# A helical minibinder against a cyclic diguanosine monophosphate-binding protein

The starting design was a 75-residue minibinder that laid its first two helices against a cyclic diguanosine monophosphate-binding protein from Gammaproteobacteria.

Target sequence: MTKDQKRAFTRIFFDAETIVSQGNNDCIVQLVDISLRGILIEMLPEQKLAGNTPVEVCIHLGGDLQICMTASIANTRDNRVGLACDFIDVESMTHLRRLVELNTGDTALLERELHLLT

Starting binder: SYSPRMRKIFRIIKGIIELLDKGKVEIEDAVITAKAMRKNLTEEEKEDVQDFLEEEMEETGLVEIIDLLKYLLVN

Backbone model:
Amino acid sequence: MTKDQKRAFTRIFFDAETIVSQGNNDCIVQLVDISLRGILIEMLPEQKLAGNTPVEVCIHLGGDLQICMTASIANTRDNRVGLACDFIDVESMTHLRRLVELNTGDTALLERELHLLT
Amino acid sequence: SYSPRMRKIFRIIKGIIELLDKGKVEIEDAVITAKAMRKNLTEEEKEDVQDFLEEEMEETGLVEIIDLLKYLLVN
Repeated sequence: MTKDQKRAFTRIFFDAETIVSQGNNDCIVQLVDISLRGILIEMLPEQKLAGNTPVEVCIHLGGDLQICMTASIANTRDNRVGLACDFIDVESMTHLRRLVELNTGDTALLERELHLLT
Repeated sequence: SYSPRMRKIFRIIKGIIELLDKGKVEIEDAVITAKAMRKNLTEEEKEDVQDFLEEEMEETGLVEIIDLLKYLLVN
């Protein structure tokens, strides 16, 4: 990953507004990490998600760009929640692949992520 | 009628069909999206998807796109 790519990636994560929803429970959370299999978020201590209910996730990347998916809670540790992607539309998948590419910075890791999905 | 989950599944499939037909999405992204969905479909849901795709074929005539999605989602 070049210095320009790393700077762009850092800005995307700090600027992205990530909203998770279950029914009427909407939470703005911090995006911590992302892959083709799901995301890692950090929640405030007062924010809660039900463990056995689907989680709707939308990551707003600025302008009209967004990544939305239906996810399940895979792991919870302290204030961090791992959300496994269950369903995603093709427009969001296109953006997710681009974002994962920026996040890894290592071609071998990106190729491994794509291989596991296919 | 259909559950919220099935309605989301059908909405995603319609999106793939529409964007492939308009040339607005790369085929590789459509393939990856469909394979990701298939991993989470139950056998009952695969049957519902097959019925849905047959209806879409009759309504749209998009035989090549729909045959691809049958292969990716049902098999």

The binder's R5, I9, I12, M37 and N40 gathered around F87, on a strand of the target. Further along, binder I16, V25 and T33 met V90 on a target helix, while L19, D29 and I32 covered more of that helix. Every structure and outcome here came from computation, and none was measured in an experiment.

## The polar contacts of helix 2

The first candidate, N40T, replaced an asparagine that lay against target D86 and F87 and hydrogen-bonded to the D86 backbone. Predicted affinity turned out far lower, and the binder could no longer be placed reliably. Threonine is polar too, but probably too short to reach that backbone.

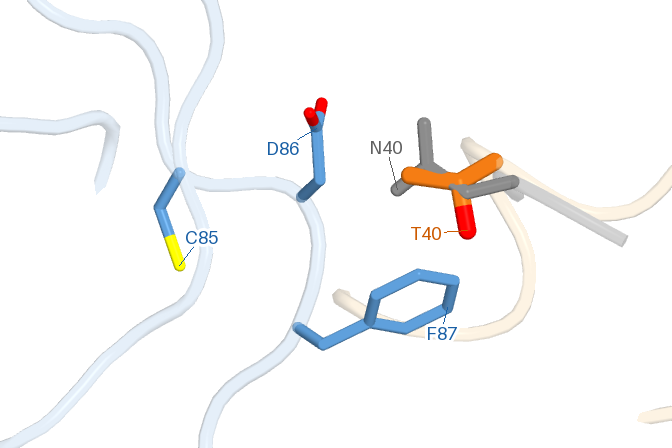
N40T beside target C85, D86 and F87, with the old side chain gray, the new one orange and the target's residues blue. In every panel, a dashed line is a polar contact in that particular model; some don't hold up in repeat predictions, and the text doesn't count them.

R5K/D29P changed an arginine resting on target F87 and an aspartate that hydrogen-bonded to target T94 and formed a salt bridge with R97. The computed verdict was much worse binding, with no dependable pose. Proline would lose both polar contacts and might distort helix 2, though its effect could not be separated from that of R5K.

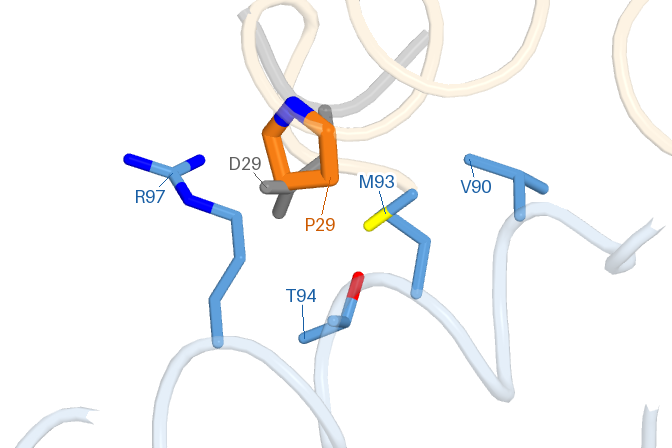
D29P laid onto the earlier design's pose, near target V90, M93, T94 and R97.

A30I/N40H altered an alanine that only grazed target V90, along with the asparagine bonded to target D86. The pair was expected to weaken binding greatly, and no clear docking emerged. Histidine may have missed the backbone hydrogen bond, or isoleucine may have crowded its neighbours.

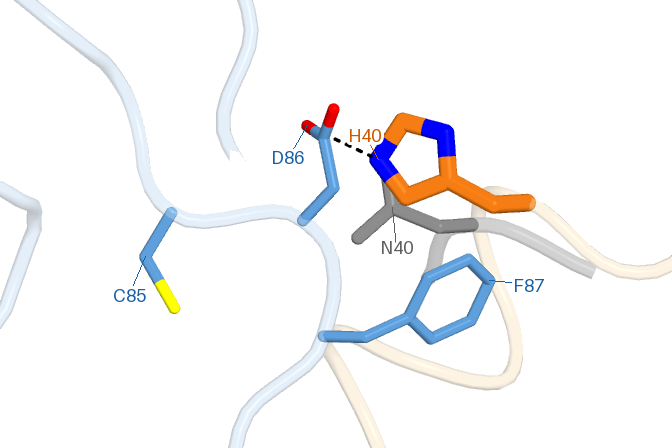
N40H with target C85, D86 and F87.

## Helix 1 over the target's strand and loop

Binder I12 sat across target F87, I88 and D89, and I12M gave it a longer, unbranched side chain. The change badly hurt predicted binding and left the pose uncertain. Methionine is still hydrophobic, which suggested that shape mattered here as well.

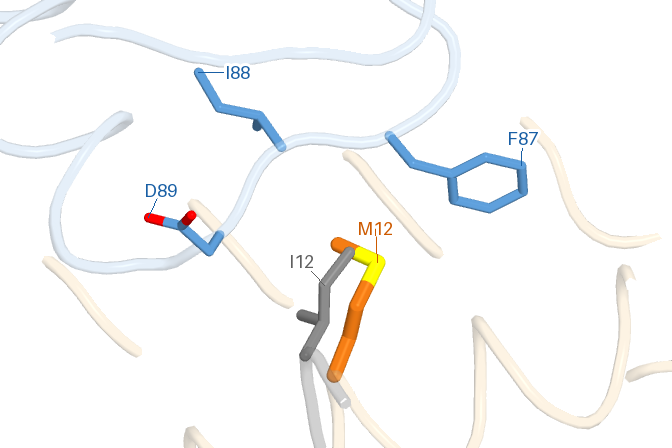
I12M with target F87, I88 and D89.

I12K put a positive charge against the same three residues. Its modelled affinity sank far below that of the working design, still the starting sequence, and no trustworthy contacts remained. Partly burying an amine probably cost more than nearby target D89 could repay.

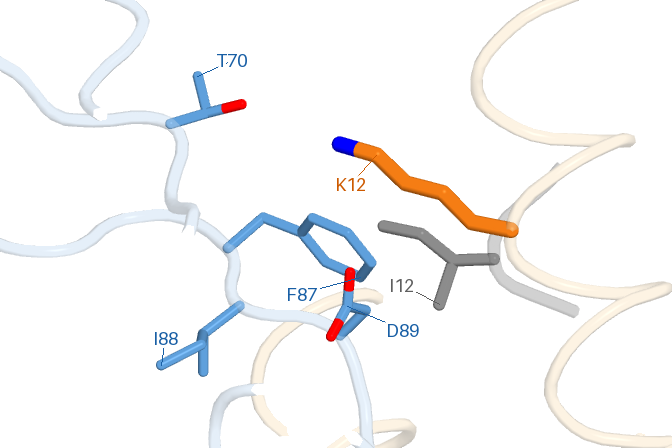
I12K with target T70, F87, I88 and D89.

I12L kept the size of that isoleucine but moved its branch. Set against the working design, it was predicted to be a roughly equivalent binder, and it was not kept. Leucine held on to target F87 and D89, though not I88, so a branched hydrocarbon of this volume seemed sufficient.

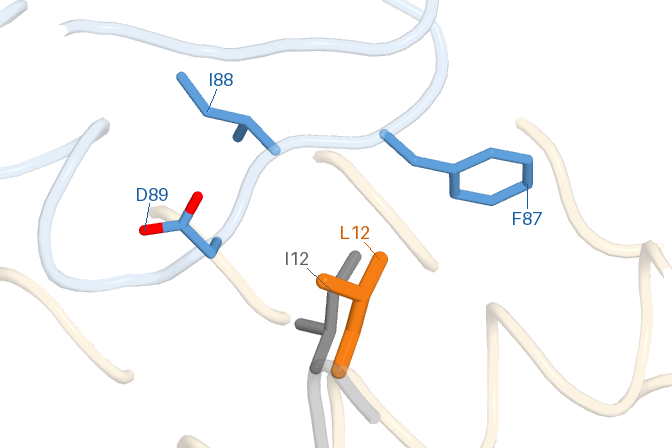
I12L with target F87, I88 and D89.

I12R/D29G replaced both that isoleucine and the aspartate linked to target T94 and R97. Computed affinity came out far lower, without a settled pose. Arginine brought charge to a hydrophobic contact, while glycine removed a polar anchor and tends to loosen helices. Either could have been responsible.

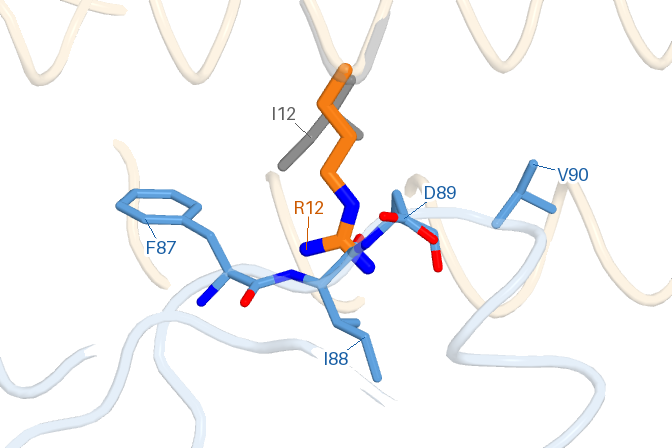
I12R laid onto the earlier design's pose, near target F87, I88, D89 and V90.

## Across the two-helix face

M37F put an aromatic ring in place of a methionine that leaned on target F87. Binding was predicted to worsen sharply, and the complex was poorly defined. A rigid ring probably could not fit where methionine had bent into place.

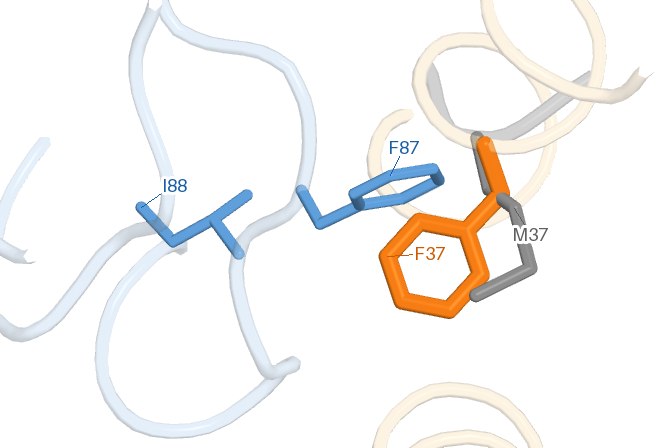
M37F with target F87 and I88.

D29W exchanged the partner of target T94 and R97 for tryptophan. It was expected to weaken binding severely and gave no convincing arrangement. With this position changed alone, the likely causes were the missing carboxylate, the added bulk, or both.

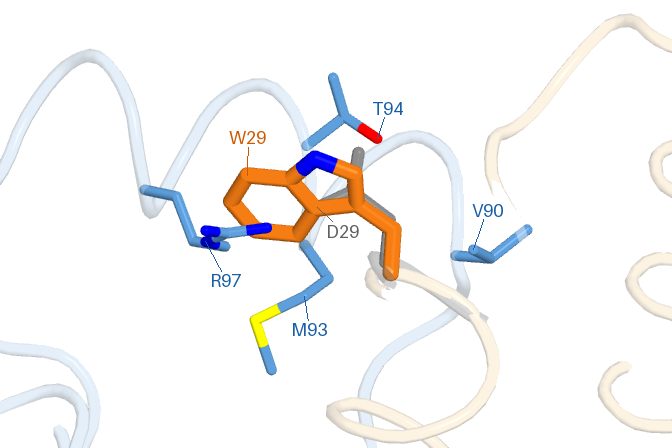
D29W laid onto the earlier design's pose, near target V90, M93, T94 and R97.

N40I set a hydrocarbon where asparagine had met target D86 and F87. The change hurt modelled binding greatly, leaving the binder's position unresolved. Isoleucine's side chain cannot hydrogen-bond, and together with the threonine and histidine candidates it pointed to a need for asparagine's particular reach and geometry.

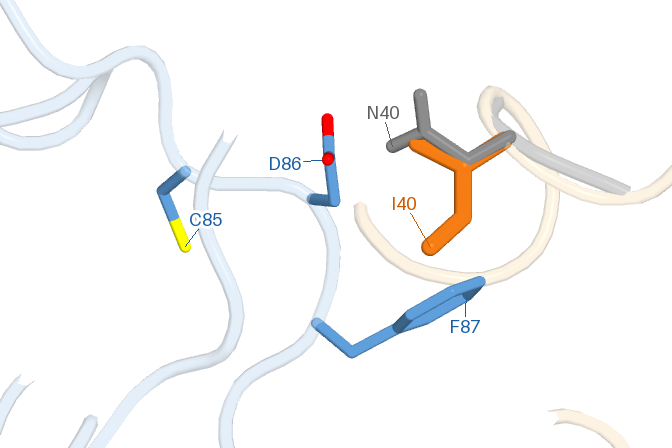
N40I laid onto the earlier design's pose, near target C85, D86 and F87.

T33S trimmed a methyl group from the threonine against target V90. Predicted affinity fell far below the working design's, and no reliable pose was found. That methyl may have filled a small hydrophobic gap between the proteins.

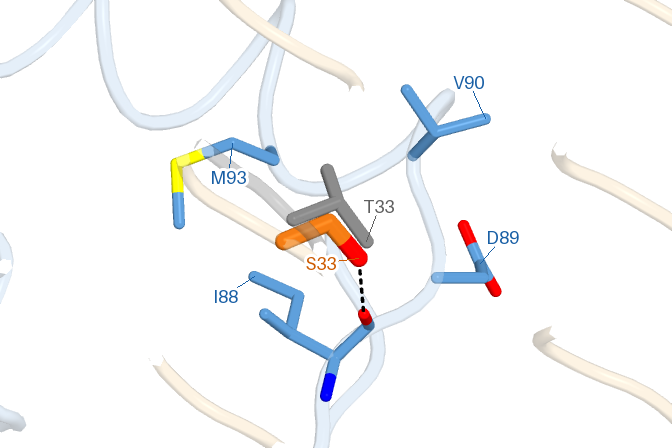
T33S with target I88, D89, V90 and M93.

I9Y replaced another of the isoleucines touching target F87. Compared with the working design, it was modelled as a much weaker binder with no well-defined interface. Tyrosine was probably too large for the close packing around that ring.

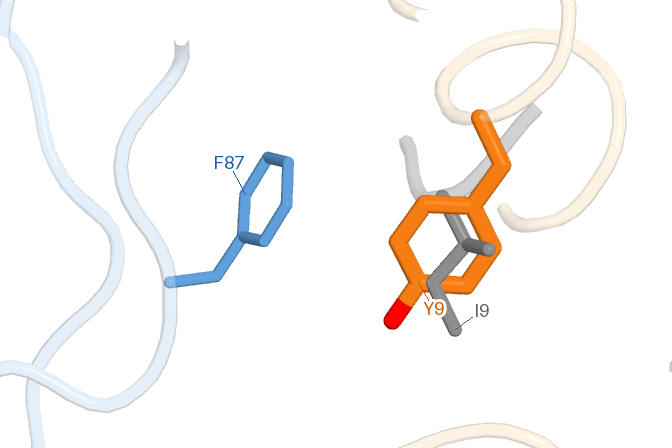
I9Y with target F87.

K8L removed a lysine that formed a salt bridge with target E56 and a hydrogen bond with target T70. Predicted affinity turned out higher, and the substitution entered the working design. L8 gave up both polar contacts and joined the cluster on target F87. Exposed salt bridges often contribute little because water competes for the charges, so covering more of the ring was plausibly the better trade.

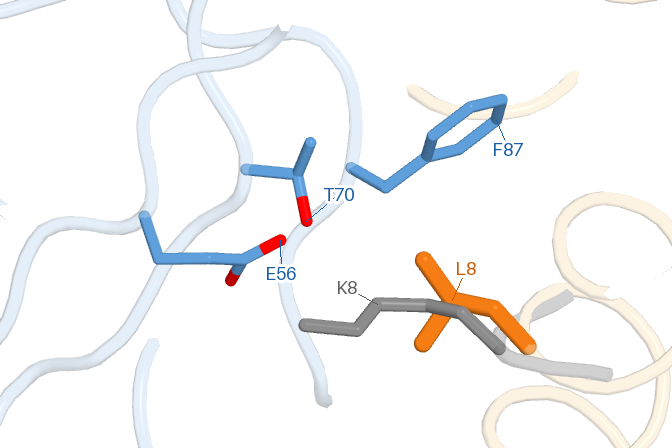
K8L with target E56, T70 and F87.

On that background, T33L enlarged the threonine beside target V90. The computed verdict was far poorer binding, with no credible placement. Since serine had also fared badly, the site seemed to need something close to threonine in size and shape.

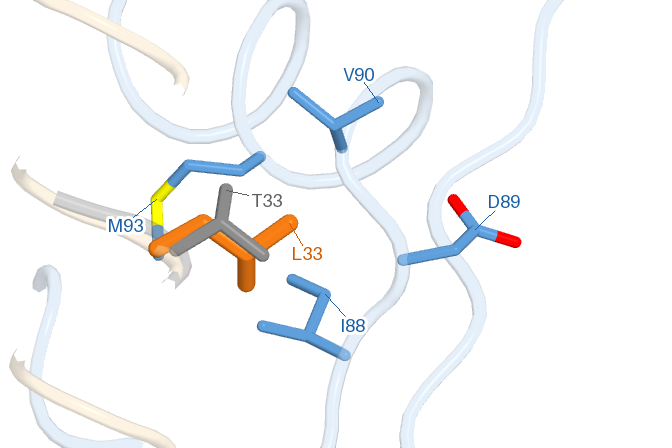
T33L laid onto the earlier design's pose, near target I88, D89, V90 and M93.

## The contact helices and their flanks

A36I/K70M changed an alanine that just brushed target D86 and a lysine on binder helix 4 with no persistent target contact. The pair was expected to improve binding greatly, and both were carried forward. I36 reached L117 near the target's C terminus, while M70 still made no lasting contact. The new hydrophobic packing was the likelier explanation, but neither substitution was tried alone.

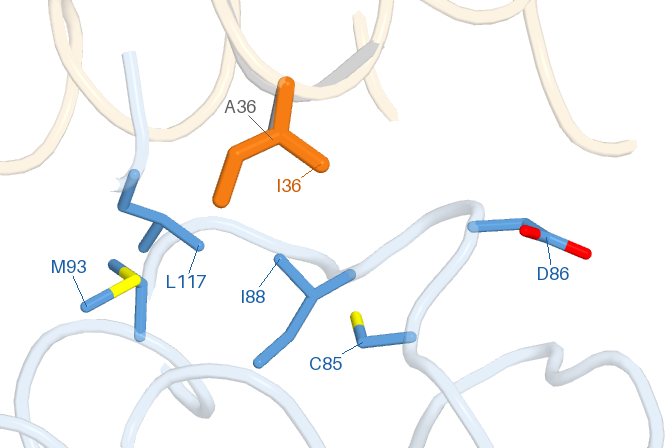
A36I with the old binder laid onto the new pose, near target C85, D86, I88, M93 and L117.

G15S/V25I enlarged a glycine that skimmed target V90 and a loop valine that rested on it. The change hurt predicted binding severely. S15 and I25 met V90 much as their predecessors had, so the contacts did not explain the loss.

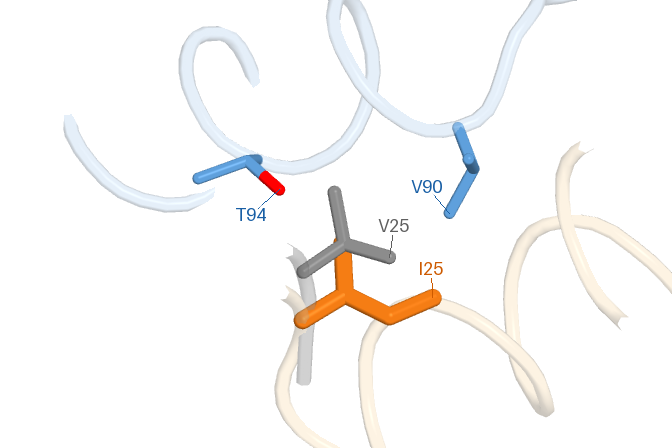
V25I with target V90 and T94.

E28I replaced a glutamate in only marginal contact with target L114. Its modelled affinity rose above the working design's, and it was kept. I28 lay against target R97 and E111, and binder E26 gained a salt bridge to R97, although binder I12 lost contact with target I88. Isoleucine could cover the hydrocarbon stems of those charged side chains, and removing a negative charge near E111 may also have helped.

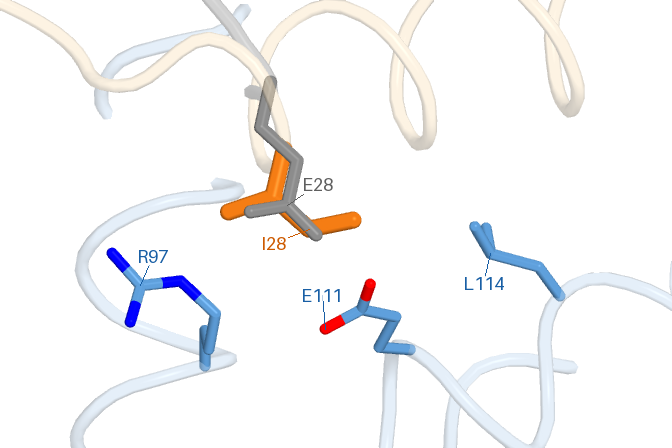
E28I with target R97, E111 and L114.

I12V shortened the isoleucine that now touched target F87 and D89. Against the working design, it was predicted to be a far weaker binder. V12 only grazed target I88. Elsewhere, binder I28 shifted from target E111 to L114, and target V90 gained binder L19 but lost T33. Valine was probably too short to span a gap that isoleucine and leucine both filled.

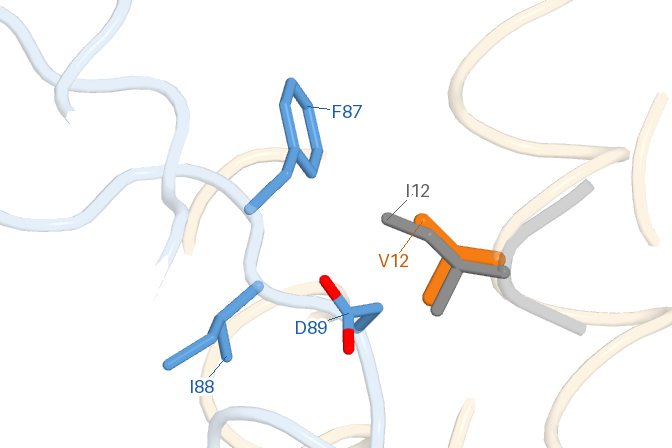
I12V with target F87, I88 and D89.

I32V made the same trim on helix 2, where the isoleucine by then lay against target M93 and L114. Computed affinity came out lower. V32 kept both partners and added target L117, while binder K35 reached target T118 and binder K39 hydrogen-bonded to the L117 backbone. However, binder I36 lost target C85 and L117, and I28 lost target E111. The new contacts apparently did not make up for that packing.

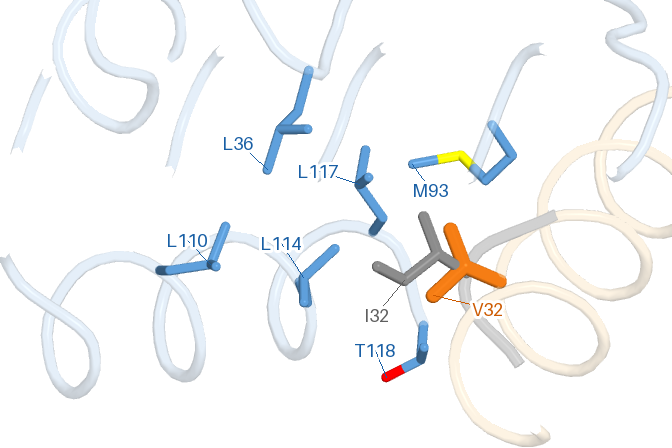
I32V with target L36, M93, L110, L114, L117 and T118.

## The whole interface

The best design was K8L/E28I/A36I/K70M, predicted to bind far better than the start and with a confidently modelled interface.

Final binder: SYSPRMRLIFRIIKGIIELLDKGKVEIIDAVITAKIMRKNLTEEEKEDVQDFLEEEMEETGLVEIIDLLMYLLVN

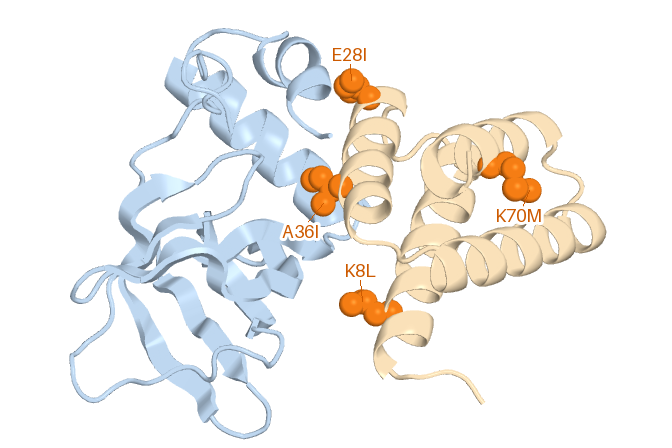
The final complex, with the target pale blue, the binder pale orange and the side chains that differ from the start as orange spheres.

The predictions favored a snug, mostly aliphatic collar around target F87, made of binder L8, I9, I12 and M37 with R5 alongside. Position 8 did better as leucine than as a salt-bridging lysine, and position 12 accepted isoleucine or leucine. Around target V90, the favored design retained binder I16, V25 and T33. It also carried isoleucines at 28, 32 and 36, a stripe along helix 2 that ran from target R97 and E111, over M93 and L114, to C85 and L117.

Among polar contacts, the predictions favored keeping binder N40 on the backbone of target D86 and binder D29 between target T94 and R97, with E26 as a further partner for that arginine. They argued against aromatic rings at binder positions 9, 29 and 37, charged or long flexible side chains at 12, shortening to valine at 12 or 32, and either shrinking or enlarging the threonine at 33.